The target here is a DUF4248 domain-containing protein from Bacteroides pyogenes, possibly just one domain of it. The binder is an antibody Fv, a heavy-chain and a light-chain variable domain, and residues are numbered straight along each chain as shown. Every structure and every outcome below was computed by a model; nothing was measured, so whether any of these designs really binds is unknown.

Target sequence: MKTLTTYEINGFKPFSELAKEYFPNYATTSASAKRMRKDIQKNAVLRAELEAAHYTMQTTMLSPEMQRIIYKHWGMPKMRLALT

Starting binder: VH: DVQLQESGPSLVKPSQTLSLTCSVTGDSISNGLWSWIRKFPGNRLEYMGFVSYGGTINYNPSLKSRISITRDTSKNQYYLDLNSVTTEDTATYYCANNAWQYWGQGTLVTVSA VL: DIVLTQSPATLSVTPGNSVSLSCRASQSVYNAVHWYQQKSHESPRLLIKYFSMQDSGIPSRFSGSGSGTDFTLSINSVETEDFGMYFCQQNYGSHMTFGGGTKLEIK

Modelled complex:
């Protein structure tokens, strides 16, 4: 069933790119990435699911599975960008 | 089909340790998230903690000083130990997996002198 | 702790009518809200996961909606087997929490 979102998963995606999409209000992409890692660390269930998909604090490229897990928990990033 | 079953004593004296076992069939506890939840008289549910793939542990901070969750993958069981119980720990205790799609039947544990 | 406030505490309804149950989070939990039904002497039953996704085998009369901090479970045309307790639960925070529940009872 097609959702109302237009966001797709096309192979691996840089962590920092997704972080900027979720957290665009920071001065640098690095600051957005730091915020995203902190939010993942705080979320016990999300972190456990990502770790099962082989995510670590050193992960710079998100697999399709990691992306799907994040979208399940947080929703699609375009919804947050549209609110800014 | 995944099935979970709680077992352990139904009566525990104050200051003792409440120890429960969750036996799992139909799936391996080496994968996923395996939780303990309890329901107090008056229908209030409380998350207690989980153990996950790779041994990651999470505890409700309100219980952190008293709770231990462990597992034995060879028996496909995981365990709850709650130390220094009081009558306020009287509840029905449930084990549950993953996104809590499968729950045990629950076991009533009464803490009474 | 992320506090989930459910309202009303008790909801009386005649079978055939539709109802909505509210769950408010003390901060944004994004999509990470789930709904459970618990009848007397039974274990909780997952109805809705990630605010709007029905679990497998759940009747279509149950639906979820909301965003961020405000979430709703809707039951279209309540049936007699639907009476019981309903809980929301979040798994966004550092540990999971439940709402206080809504009792759905026959009017």
């Amino acid at each position: 069933m097609k959702t109302l979102t237009t966001y797709e998963i096309n192979g691996f995606k840089p962590f920092s790119e997704l972080a900027k999409e979720y957290f665009p209000n920071y001065a640098t992409t690095s600051a957005s990435a730091k915020r995203m890692r902190k939010d993942i660390q705080k979320n016990a269930v999300l972190r456990a699911e990502l770790e099962a998909a082989h995510y670590t604090m050193q992960t710079t490229m998100l697999s399709p599975e990691m992306q799907r897990i994040i979208y399940k928990h947080w929703g699609m990033p375009k919804m947050r960008l549209a609110l800014t | 089909d995944v099935q979970l079953q709680e077992s352990g004593p139904s009566l525990v004296k104050p200051s003792q340790t409440l120890s429960l076992t969750c036996s799992v069939t139909g799936d391996s506890i080496s994968n996923g998230l395996w939780s303990w939840i309890r329901k107090f008289p008056g229908n209030r549910l409380e998350y207690m903690g989980f153990v996950s793939y790779g041994g990651t542990i999470n505890y409700n901070p309100s219980l952190k000083s008293r709770i231990s969750i462990t597992r034995d993958t060879s028996k496909n069981q995981y365990y709850l130990d709650l130390n220094s119980v009081t009558t306020e720990d009287t509840a029905t205790y449930y084990c549950a997996n993953n996104a809590w799609q499968y729950w045990g039947q629950g076991t009533l544990v009464t803490v009474s002198a | 702790d992320i506090v989930l406030t459910q309202s009303p505490a008790t909801l009386s309804v005649t079978p055939g009518n539709s109802v909505s149950l509210s769950c408010r989070a003390s901060q944004s939990v994004y999509n990470a809200v789930h709904w459970y039904q618990q009848k007397s002497h039974e274990s909780p039953r997952l109805l809705i996961k990630y605010f709007s996704m029905q679990d497998s085998g759940i009747p279509s009369r149950f639906s979820g909606s909301g965003s961020g901090t405000d979430f709703t479970l809707s039951i279209n045309s309540v049936e007699t087997e639907d009476f019981g307790m309903y809980f929301c639960q979040q798994n966004y925070g550092s540990h999971m929490t439940f709402g206080g529940g809504t009792k759905l009872e026959i009017k």

The site is mostly helical. Small and greasy target residues (Ala44, Val45, Ala48, Ala52) form a shallow patch, with charged ones around it (Arg35, Asp39, Lys42, Arg47, Glu49, Glu51, Lys72) and His73 and Trp74 at one side. In the starting model, heavy-chain Leu33, Phe50, Tyr53 and Asn58 cover the alanines. Light-chain Tyr30 and Tyr92 rest against Trp74, Tyr50 sits on Lys72 and His73 and hydrogen-bonds to His73, and Asn91 and Met96 meet Val45. Backbone hydrogen bonds from light-chain Asn31, Tyr92, Gly93 and Ser94 reach His73, Asn43, Ala44 and Lys42. Each design below edits the best one so far, which I call the baseline.

The first design makes four light-chain edits: p.Tyr30Ile in CDR-L1, p.Tyr50Ile in CDR-L2, and p.Tyr92Thr and p.Ser94Asp in CDR-L3. Predicted affinity falls sharply, and the baseline stays. The model can't settle on how this version docks, so there are no new contacts to read. What is at stake is clear, though: Tyr30 and Tyr92 against target Trp74, Tyr50 on Lys72 and His73. Three aromatic rings go at once, and isoleucine can't replace the side-chain hydrogen bond to His73, which probably hurts.

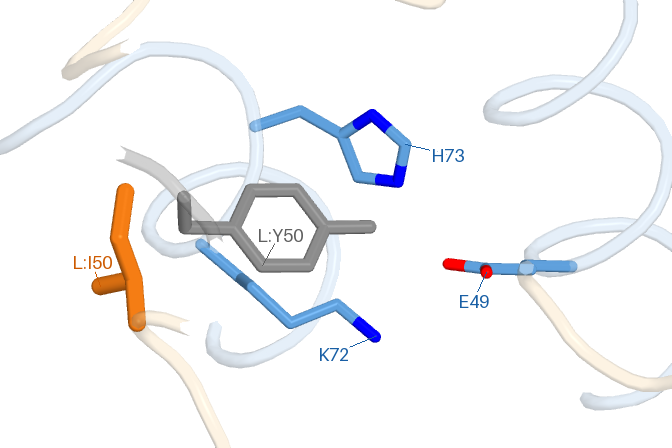
Light-chain p.Tyr50Ile laid onto the earlier design's pose, with the old side chain in gray, the new one in orange and target Glu49, Lys72 and His73 in blue. These views use one predicted model apiece and draw its polar contacts as dashes; only those that persist from model to model count as bonds in the text.

Next come light-chain p.Tyr50Asn in CDR-L2 and p.Gly93Ala in CDR-L3. Again there is a large drop in predicted affinity, and the edits are dropped. No reliable docking emerges. Before the change, Tyr50 covers target Lys72 and His73, while the backbone of Gly93 hydrogen-bonds to that of Ala44. Asparagine is polar but has no aromatic ring, so lost coverage is a plausible reason; the part played by the added methyl at 93 can't be separated.

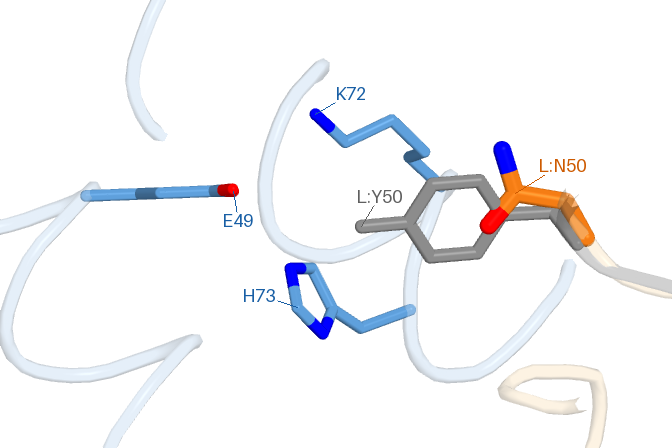
Light-chain p.Tyr50Asn laid onto the earlier design's pose, near target Glu49, Lys72 and His73.

The third design combines heavy-chain p.Leu33Gly in CDR-H1 with light-chain p.Asn91Leu, p.Tyr92Ser and p.Met96Trp, all in CDR-L3. Predicted affinity falls plainly, though less steeply than before, and the baseline holds. The binder now lands elsewhere on the target. Gly33 has only a faint contact with Thr56 where Leu33 covered Ala48; Leu91 sits on Phe12 and Trp96 on His54, both having left Val45; Ser92 hydrogen-bonds through its backbone to Glu65 and Arg68. Removing the leucine side chain and reshaping CDR-L3 may together loosen the hold on the original patch.

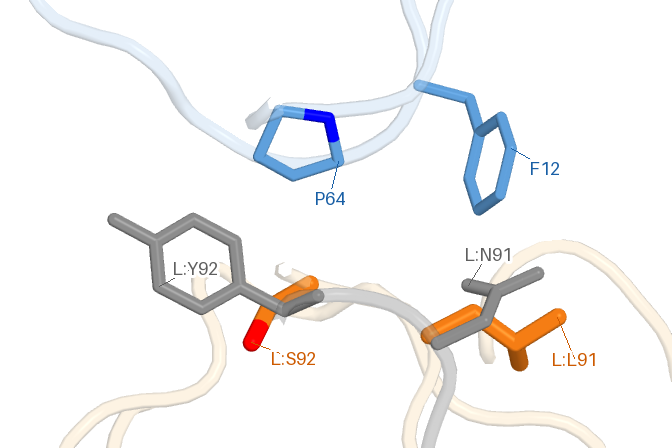
Light-chain p.Tyr92Ser and p.Asn91Leu, with the old binder laid onto the new pose, near target Phe12 and Pro64.

Three edits now fall in CDR-H2, heavy-chain p.Ser52Asn, p.Tyr53Trp and p.Asn58Glu, along with light-chain p.Asn31Gly in CDR-L1. The predicted affinity drops a long way and nothing is carried forward. The docking is uncertain here too. In the baseline, Tyr53 lies on target Ala52, Asn58 on Ala44, Ser52 just reaches Ala48, and the backbone of Asn31 hydrogen-bonds to that of His73. Larger side chains at 52 and 53 may crowd the closely approached alanines, but four edits at once leave the cause open.

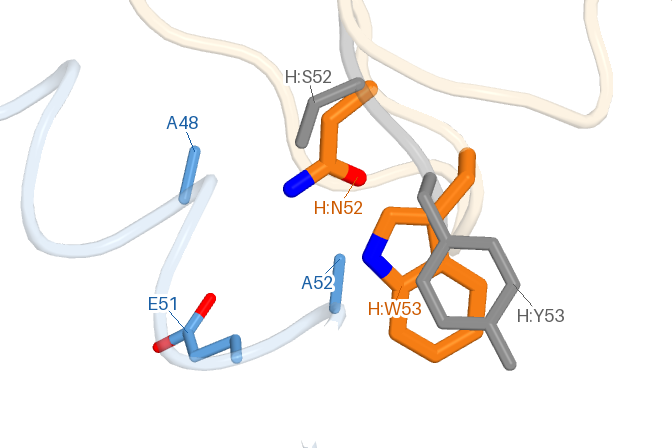
Heavy-chain p.Tyr53Trp and p.Ser52Asn laid onto the earlier design's pose, near target Ala48, Glu51 and Ala52.

A smaller design follows, with light-chain p.Tyr92Asn and p.Gly93Ser side by side in CDR-L3. Predicted affinity falls sharply, so the baseline is unchanged. The model gives no trustworthy arrangement for the pair. Tyr92 had been resting on target Trp74 and bonding through its backbone to Asn43, next to Gly93's backbone bond to Ala44. Asparagine gives up the aromatic contact with Trp74, which could matter, but the contacts can't say which edit does the damage.

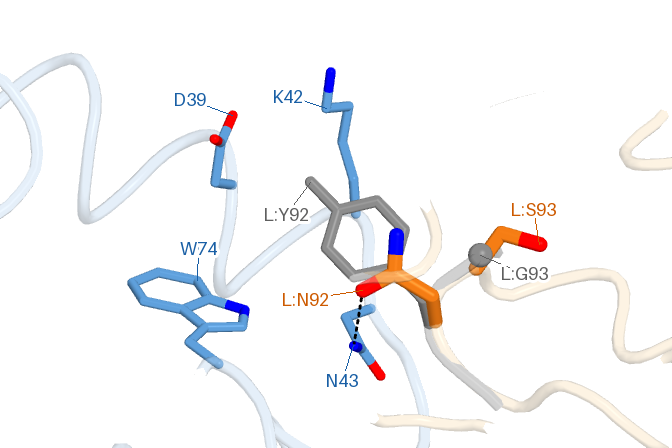
Light-chain p.Tyr92Asn and p.Gly93Ser, near target Asp39, Lys42, Asn43 and Trp74.

Light-chain p.Tyr50Leu and p.Gly93Val are the next pair. The outcome is another steep fall in predicted affinity, and both are discarded. Docking is again unresolved. Leucine is greasy enough to lie on a neighbor, but it has neither the ring nor the hydroxyl of tyrosine, so it can't make the side-chain hydrogen bond to target His73. Valine at 93 also adds bulk beside Ala44, and its share is unknown.

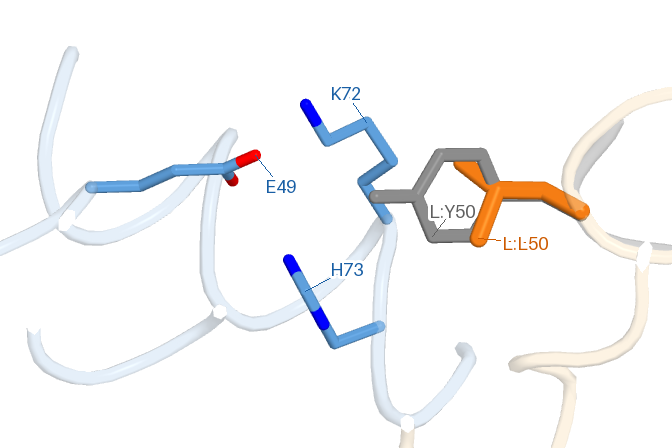
Light-chain p.Tyr50Leu laid onto the earlier design's pose, near target Glu49, Lys72 and His73.

Now heavy-chain p.Ala99Gln in CDR-H3 joins light-chain p.Tyr92Asn and p.Ser94Asn in CDR-L3. Predicted affinity rises clearly, and all three edits enter the baseline. Gln99 hydrogen-bonds to target Glu49, where alanine had no lasting contact. Asn92 gives up Trp74 but keeps its backbone bond to Asn43 and adds a side-chain one; Asn94 keeps the backbone bond to Lys42. Light-chain Tyr30, unedited, gains a hydrogen bond to Asp39. The likely theme is polar side chains meeting polar target residues, though the three edits can't be ranked.

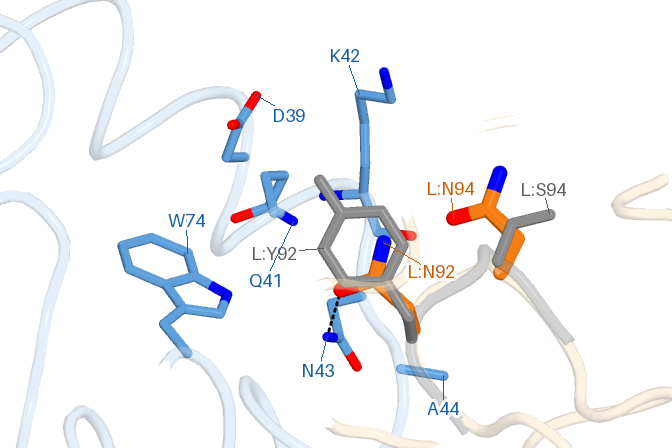
Light-chain p.Tyr92Asn and p.Ser94Asn, near target Asp39, Gln41, Lys42, Asn43, Ala44 and Trp74.

From that baseline, the next design takes heavy-chain p.Tyr53Phe with light-chain p.Tyr30Trp, p.Tyr50Arg and p.Gly93Ser. Sharply lower predicted affinity is the result, and the baseline stays put. With no dependable pose, only the old contacts can be discussed: Tyr53 on target Ala52, Tyr30 on Trp74 and bonded to Asp39, Tyr50 on Lys72 and His73. Arginine at 50 puts a positive charge close to Lys72, a probable source of repulsion.

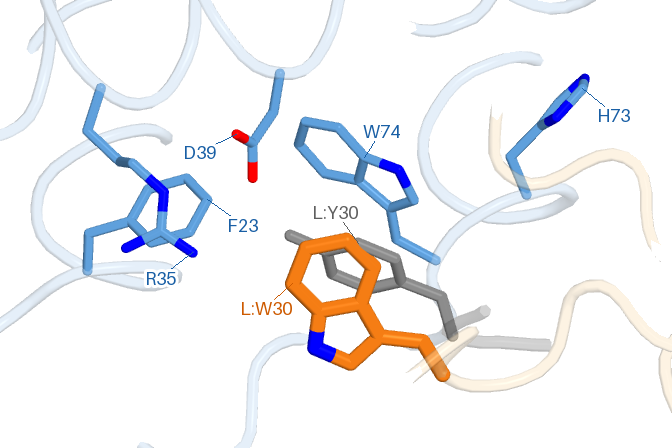
Light-chain p.Tyr30Trp laid onto the earlier design's pose, near target Phe23, Arg35, Asp39, His73 and Trp74.

Light-chain p.Tyr30Met, p.Gly93Ser and p.Asn94Ile are then tried together. Predicted affinity goes down by a large margin, and none is kept. The model doesn't commit to a binding mode. Methionine has no ring to set against target Trp74 and no hydroxyl for Asp39, while isoleucine swaps a polar side chain for a greasy one near Lys42. Either loss may contribute.

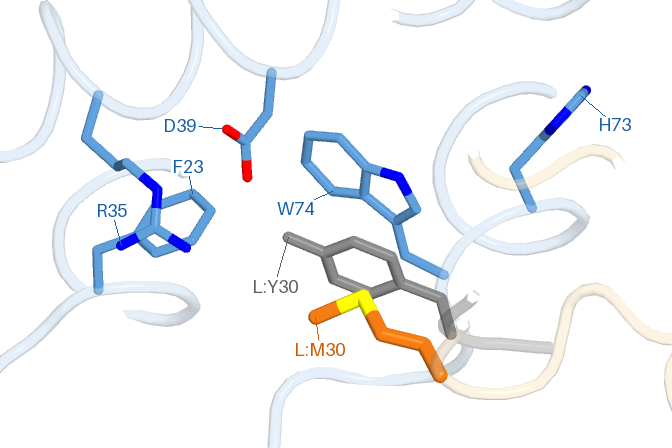
Light-chain p.Tyr30Met laid onto the earlier design's pose, near target Phe23, Arg35, Asp39, His73 and Trp74.

Position 30 changes again in a pair, light-chain p.Tyr30Leu in CDR-L1 and p.Met53Tyr in CDR-L2. The predicted affinity falls far below the baseline, which remains. The pose is too uncertain to interpret. Met53 has no steady contact with the target beforehand, whereas Tyr30 touches Trp74 and Asp39. Leucine's lack of an aromatic, polar-tipped side chain is therefore the easier suspect, though the new tyrosine at 53 isn't cleared.

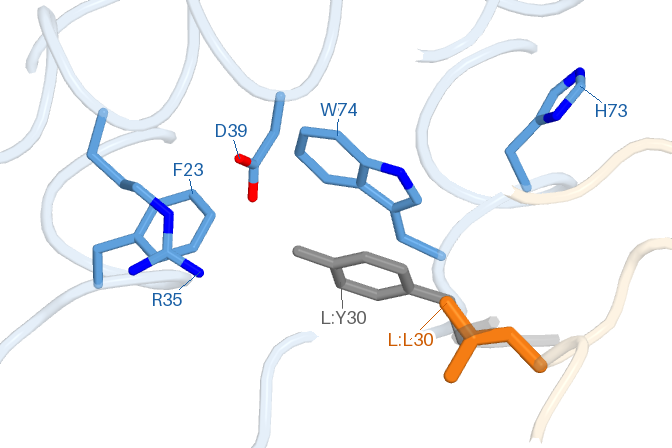
Light-chain p.Tyr30Leu, near target Phe23, Arg35, Asp39, His73 and Trp74.

Light-chain p.Tyr30Phe and p.Ala32Val, both in CDR-L1, come with p.Asn94Ile in CDR-L3. A large loss of predicted affinity follows, and the edits go no further. No convincing docking is found. Phenylalanine keeps the ring but lacks the hydroxyl, so its side chain can't hydrogen-bond to target Asp39. Ala32 only grazes His73, and Asn94 holds Lys42 through its backbone. Isoleucine at 94 also removes polarity, so the blame stays shared.

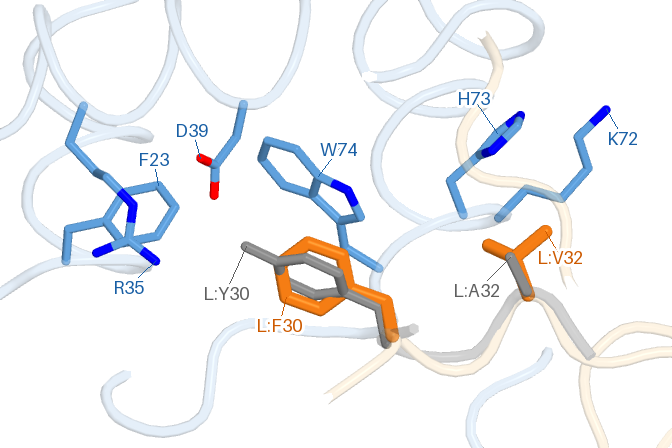
Light-chain p.Tyr30Phe and p.Ala32Val laid onto the earlier design's pose, near target Phe23, Arg35, Asp39, Lys72, His73 and Trp74.

The following design has heavy-chain p.Ser52Thr plus light-chain p.Val29Ile, p.Ser52Met and p.Asn92Arg. Predicted affinity sinks sharply, leaving the baseline alone. This time the contacts are readable. Thr52 grazes target Ala48 just as serine did, Ile29 loses a slight touch on His73, and Met52 lightly meets Thr3. Arg92 keeps the backbone bond to Asn43 but not the side-chain one. Elsewhere, heavy-chain Leu33 leaves Val45, Tyr30 loses Asp39, and Gly93 loses its backbone bond to Ala44. Arginine's size and charge, with target Lys42 nearby, may disturb this stretch.

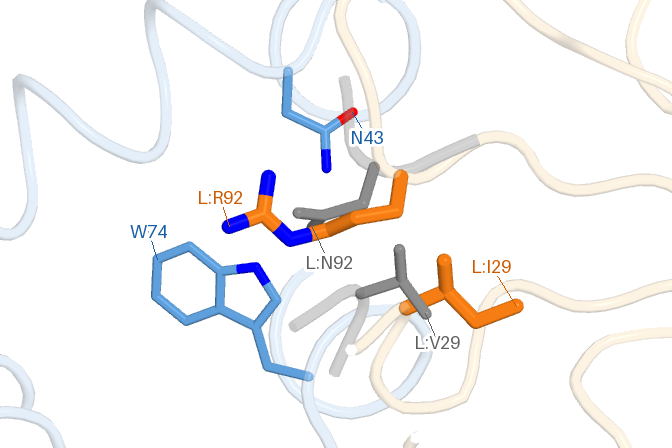
Light-chain p.Asn92Arg and p.Val29Ile, near target Asn43 and Trp74.

Heavy-chain p.Leu33Pro, p.Phe50Leu and p.Tyr53Ser are combined with light-chain p.Tyr30Trp. Predicted affinity falls by a wide margin, and the baseline survives. Trp30 actually covers more, touching target Tyr22, Phe23 and Trp74, but loses the bond to Asp39. Pro33 shifts from Val45 to Ala48, Leu50 makes only slight contacts with Ala44, Val45 and Ala48, and Ser53 still meets Ala52. Heavy-chain Ser52 gains Ala48 and light-chain Asn91 gains a backbone bond to Asn43, while the backbone bonds from Gly93 to Ala44 and Asn94 to Lys42 disappear. Those polar losses may outweigh the extra aromatic contact.

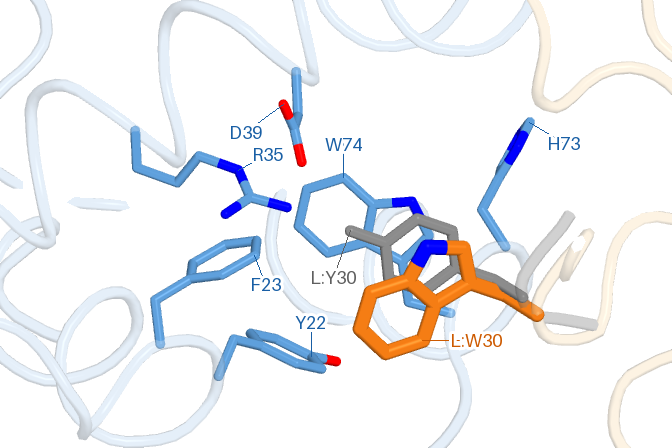
Light-chain p.Tyr30Trp, near target Tyr22, Phe23, Arg35, Asp39, His73 and Trp74.

Two small swaps in CDR-L3 are next, light-chain p.Asn91Ser and p.Gly93Ser. Predicted affinity rises plainly, and both join the baseline. On their own, the edited residues do less: Ser91 just brushes target Asn43 and Val45, and Ser93 trades its backbone bond to Ala44 for light contact with Lys42, Asn43 and Ala44. The gains are next door. Asn94's side chain now hydrogen-bonds to the backbone of Ala44 and to Arg47, and heavy-chain Trp100 settles on Val45. Small side chains may simply leave room for this.

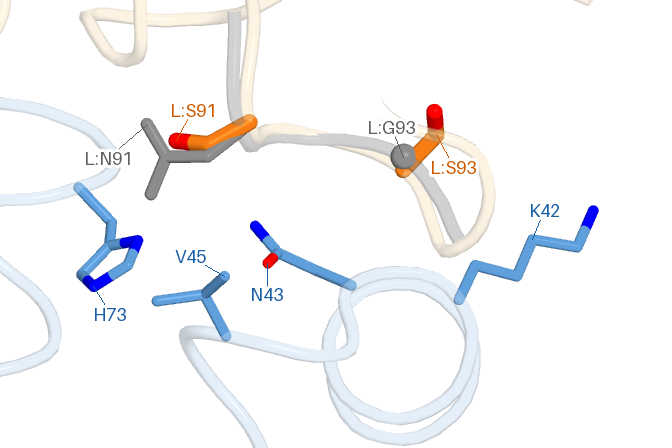
Light-chain p.Gly93Ser and p.Asn91Ser, near target Lys42, Asn43, Val45 and His73.

Heavy-chain p.Phe50Val in CDR-H2 and p.Asn98Arg in CDR-H3 now accompany light-chain p.Tyr30Arg and p.Tyr50Ile. There is a steep decline in predicted affinity, and the baseline is kept. The model offers no firm pose. Phe50 had covered target Ala44, Asn98 grazed Glu49, and the two tyrosines held the Asp39, Trp74, Lys72 and His73 side. Losing both tyrosine rings together is a reasonable explanation, but not an isolated one.

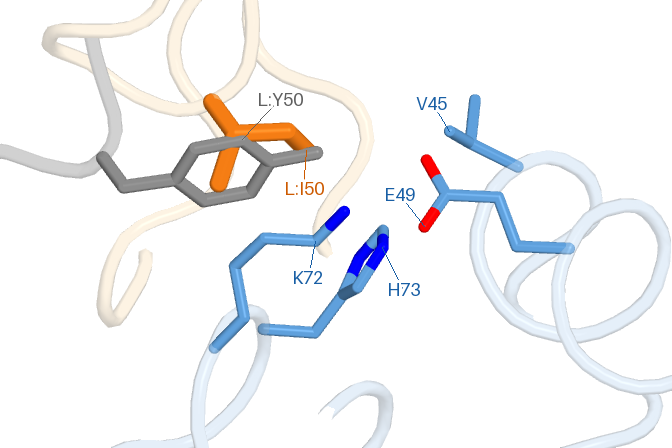
Light-chain p.Tyr50Ile, near target Val45, Glu49, Lys72 and His73.

Light-chain p.Tyr50Lys and p.Ser91Tyr make up the next design. Predicted affinity falls steeply, and neither edit is retained. Its docking can't be pinned down. Lysine replaces a ring that lay on target Lys72 and His73, and like charges near Lys72 should repel. Tyrosine at 91 is also much larger than the serine that lightly met Asn43 and Val45, so it may add to the trouble.

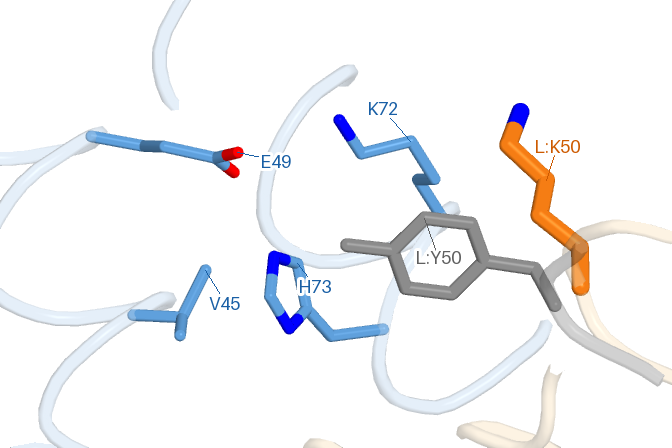
Light-chain p.Tyr50Lys laid onto the earlier design's pose, near target Val45, Glu49, Lys72 and His73.

Heavy-chain p.Phe50Leu is joined by light-chain p.Val33Leu, p.Met53Thr and p.Met96Leu. Predicted affinity rises clearly, and the four become part of the baseline. Leu50 gives up target Ala44 for a slight contact with Val45, and Leu96 stays on Val45 as methionine did. Positions 33 and 53 have no steady target contact before or after. Asn94 adds a hydrogen bond to the backbone of Gln41, but Trp100 leaves Val45 and Tyr30 loses Asp39. So the contacts are mixed and don't fully explain the gain.

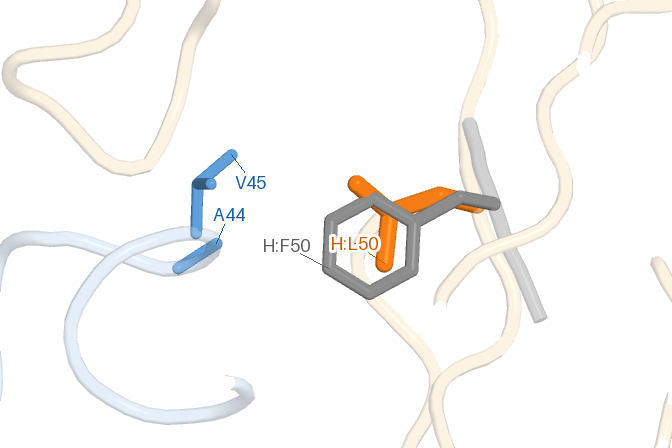
Heavy-chain p.Phe50Leu, near target Ala44 and Val45.

That last design is the best overall, with predicted affinity far above the starting binder's and a confidently modelled interface.

Final binder: VH: DVQLQESGPSLVKPSQTLSLTCSVTGDSISNGLWSWIRKFPGNRLEYMGLVSYGGTINYNPSLKSRISITRDTSKNQYYLDLNSVTTEDTATYYCANNQWQYWGQGTLVTVSA VL: DIVLTQSPATLSVTPGNSVSLSCRASQSVYNALHWYQQKSHESPRLLIKYFSTQDSGIPSRFSGSGSGTDFTLSINSVETEDFGMYFCQQSNSNHLTFGGGTKLEIK

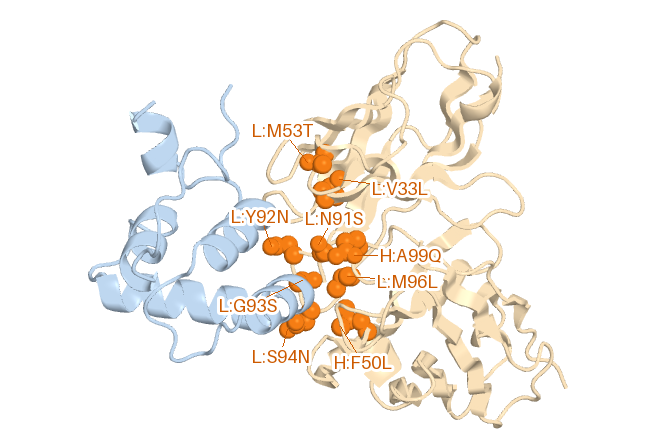
The whole final complex, with the target in pale blue, the binder in pale orange and the side chains that differ from the start as orange spheres.

So what does this target want, going by the predictions? At the His73 and Trp74 side, they favor keeping light-chain Tyr30 and Tyr50. Every replacement tried at either position, whether greasy, charged or aromatic, came in a design that lost badly, though always with other edits. Tyr30's bond to Asp39 looks dispensable, since the final design lacks it.

In CDR-L3, they favor small or polar residues: serine at 91 and 93, asparagine at 92 and 94. Asn94 is the busiest, reaching Gln41, Lys42, Ala44 and Arg47. Context matters, because Ser93 also appears in losing designs. Aspartate or isoleucine at 94, and arginine at 92, are best avoided on this evidence.

Over the alanines and Val45, they favor modest greasy side chains, with heavy-chain Leu33 and light-chain Leu96, while heavy-chain Tyr53 and Asn58 stay as they began. Heavy-chain Leu50 appears in both a losing and a winning design, so it is acceptable rather than proven. Above all, be wary of adding positive charge near Lys72 or bulk against the alanine patch, and test edits singly where you can, because almost nothing here was isolated.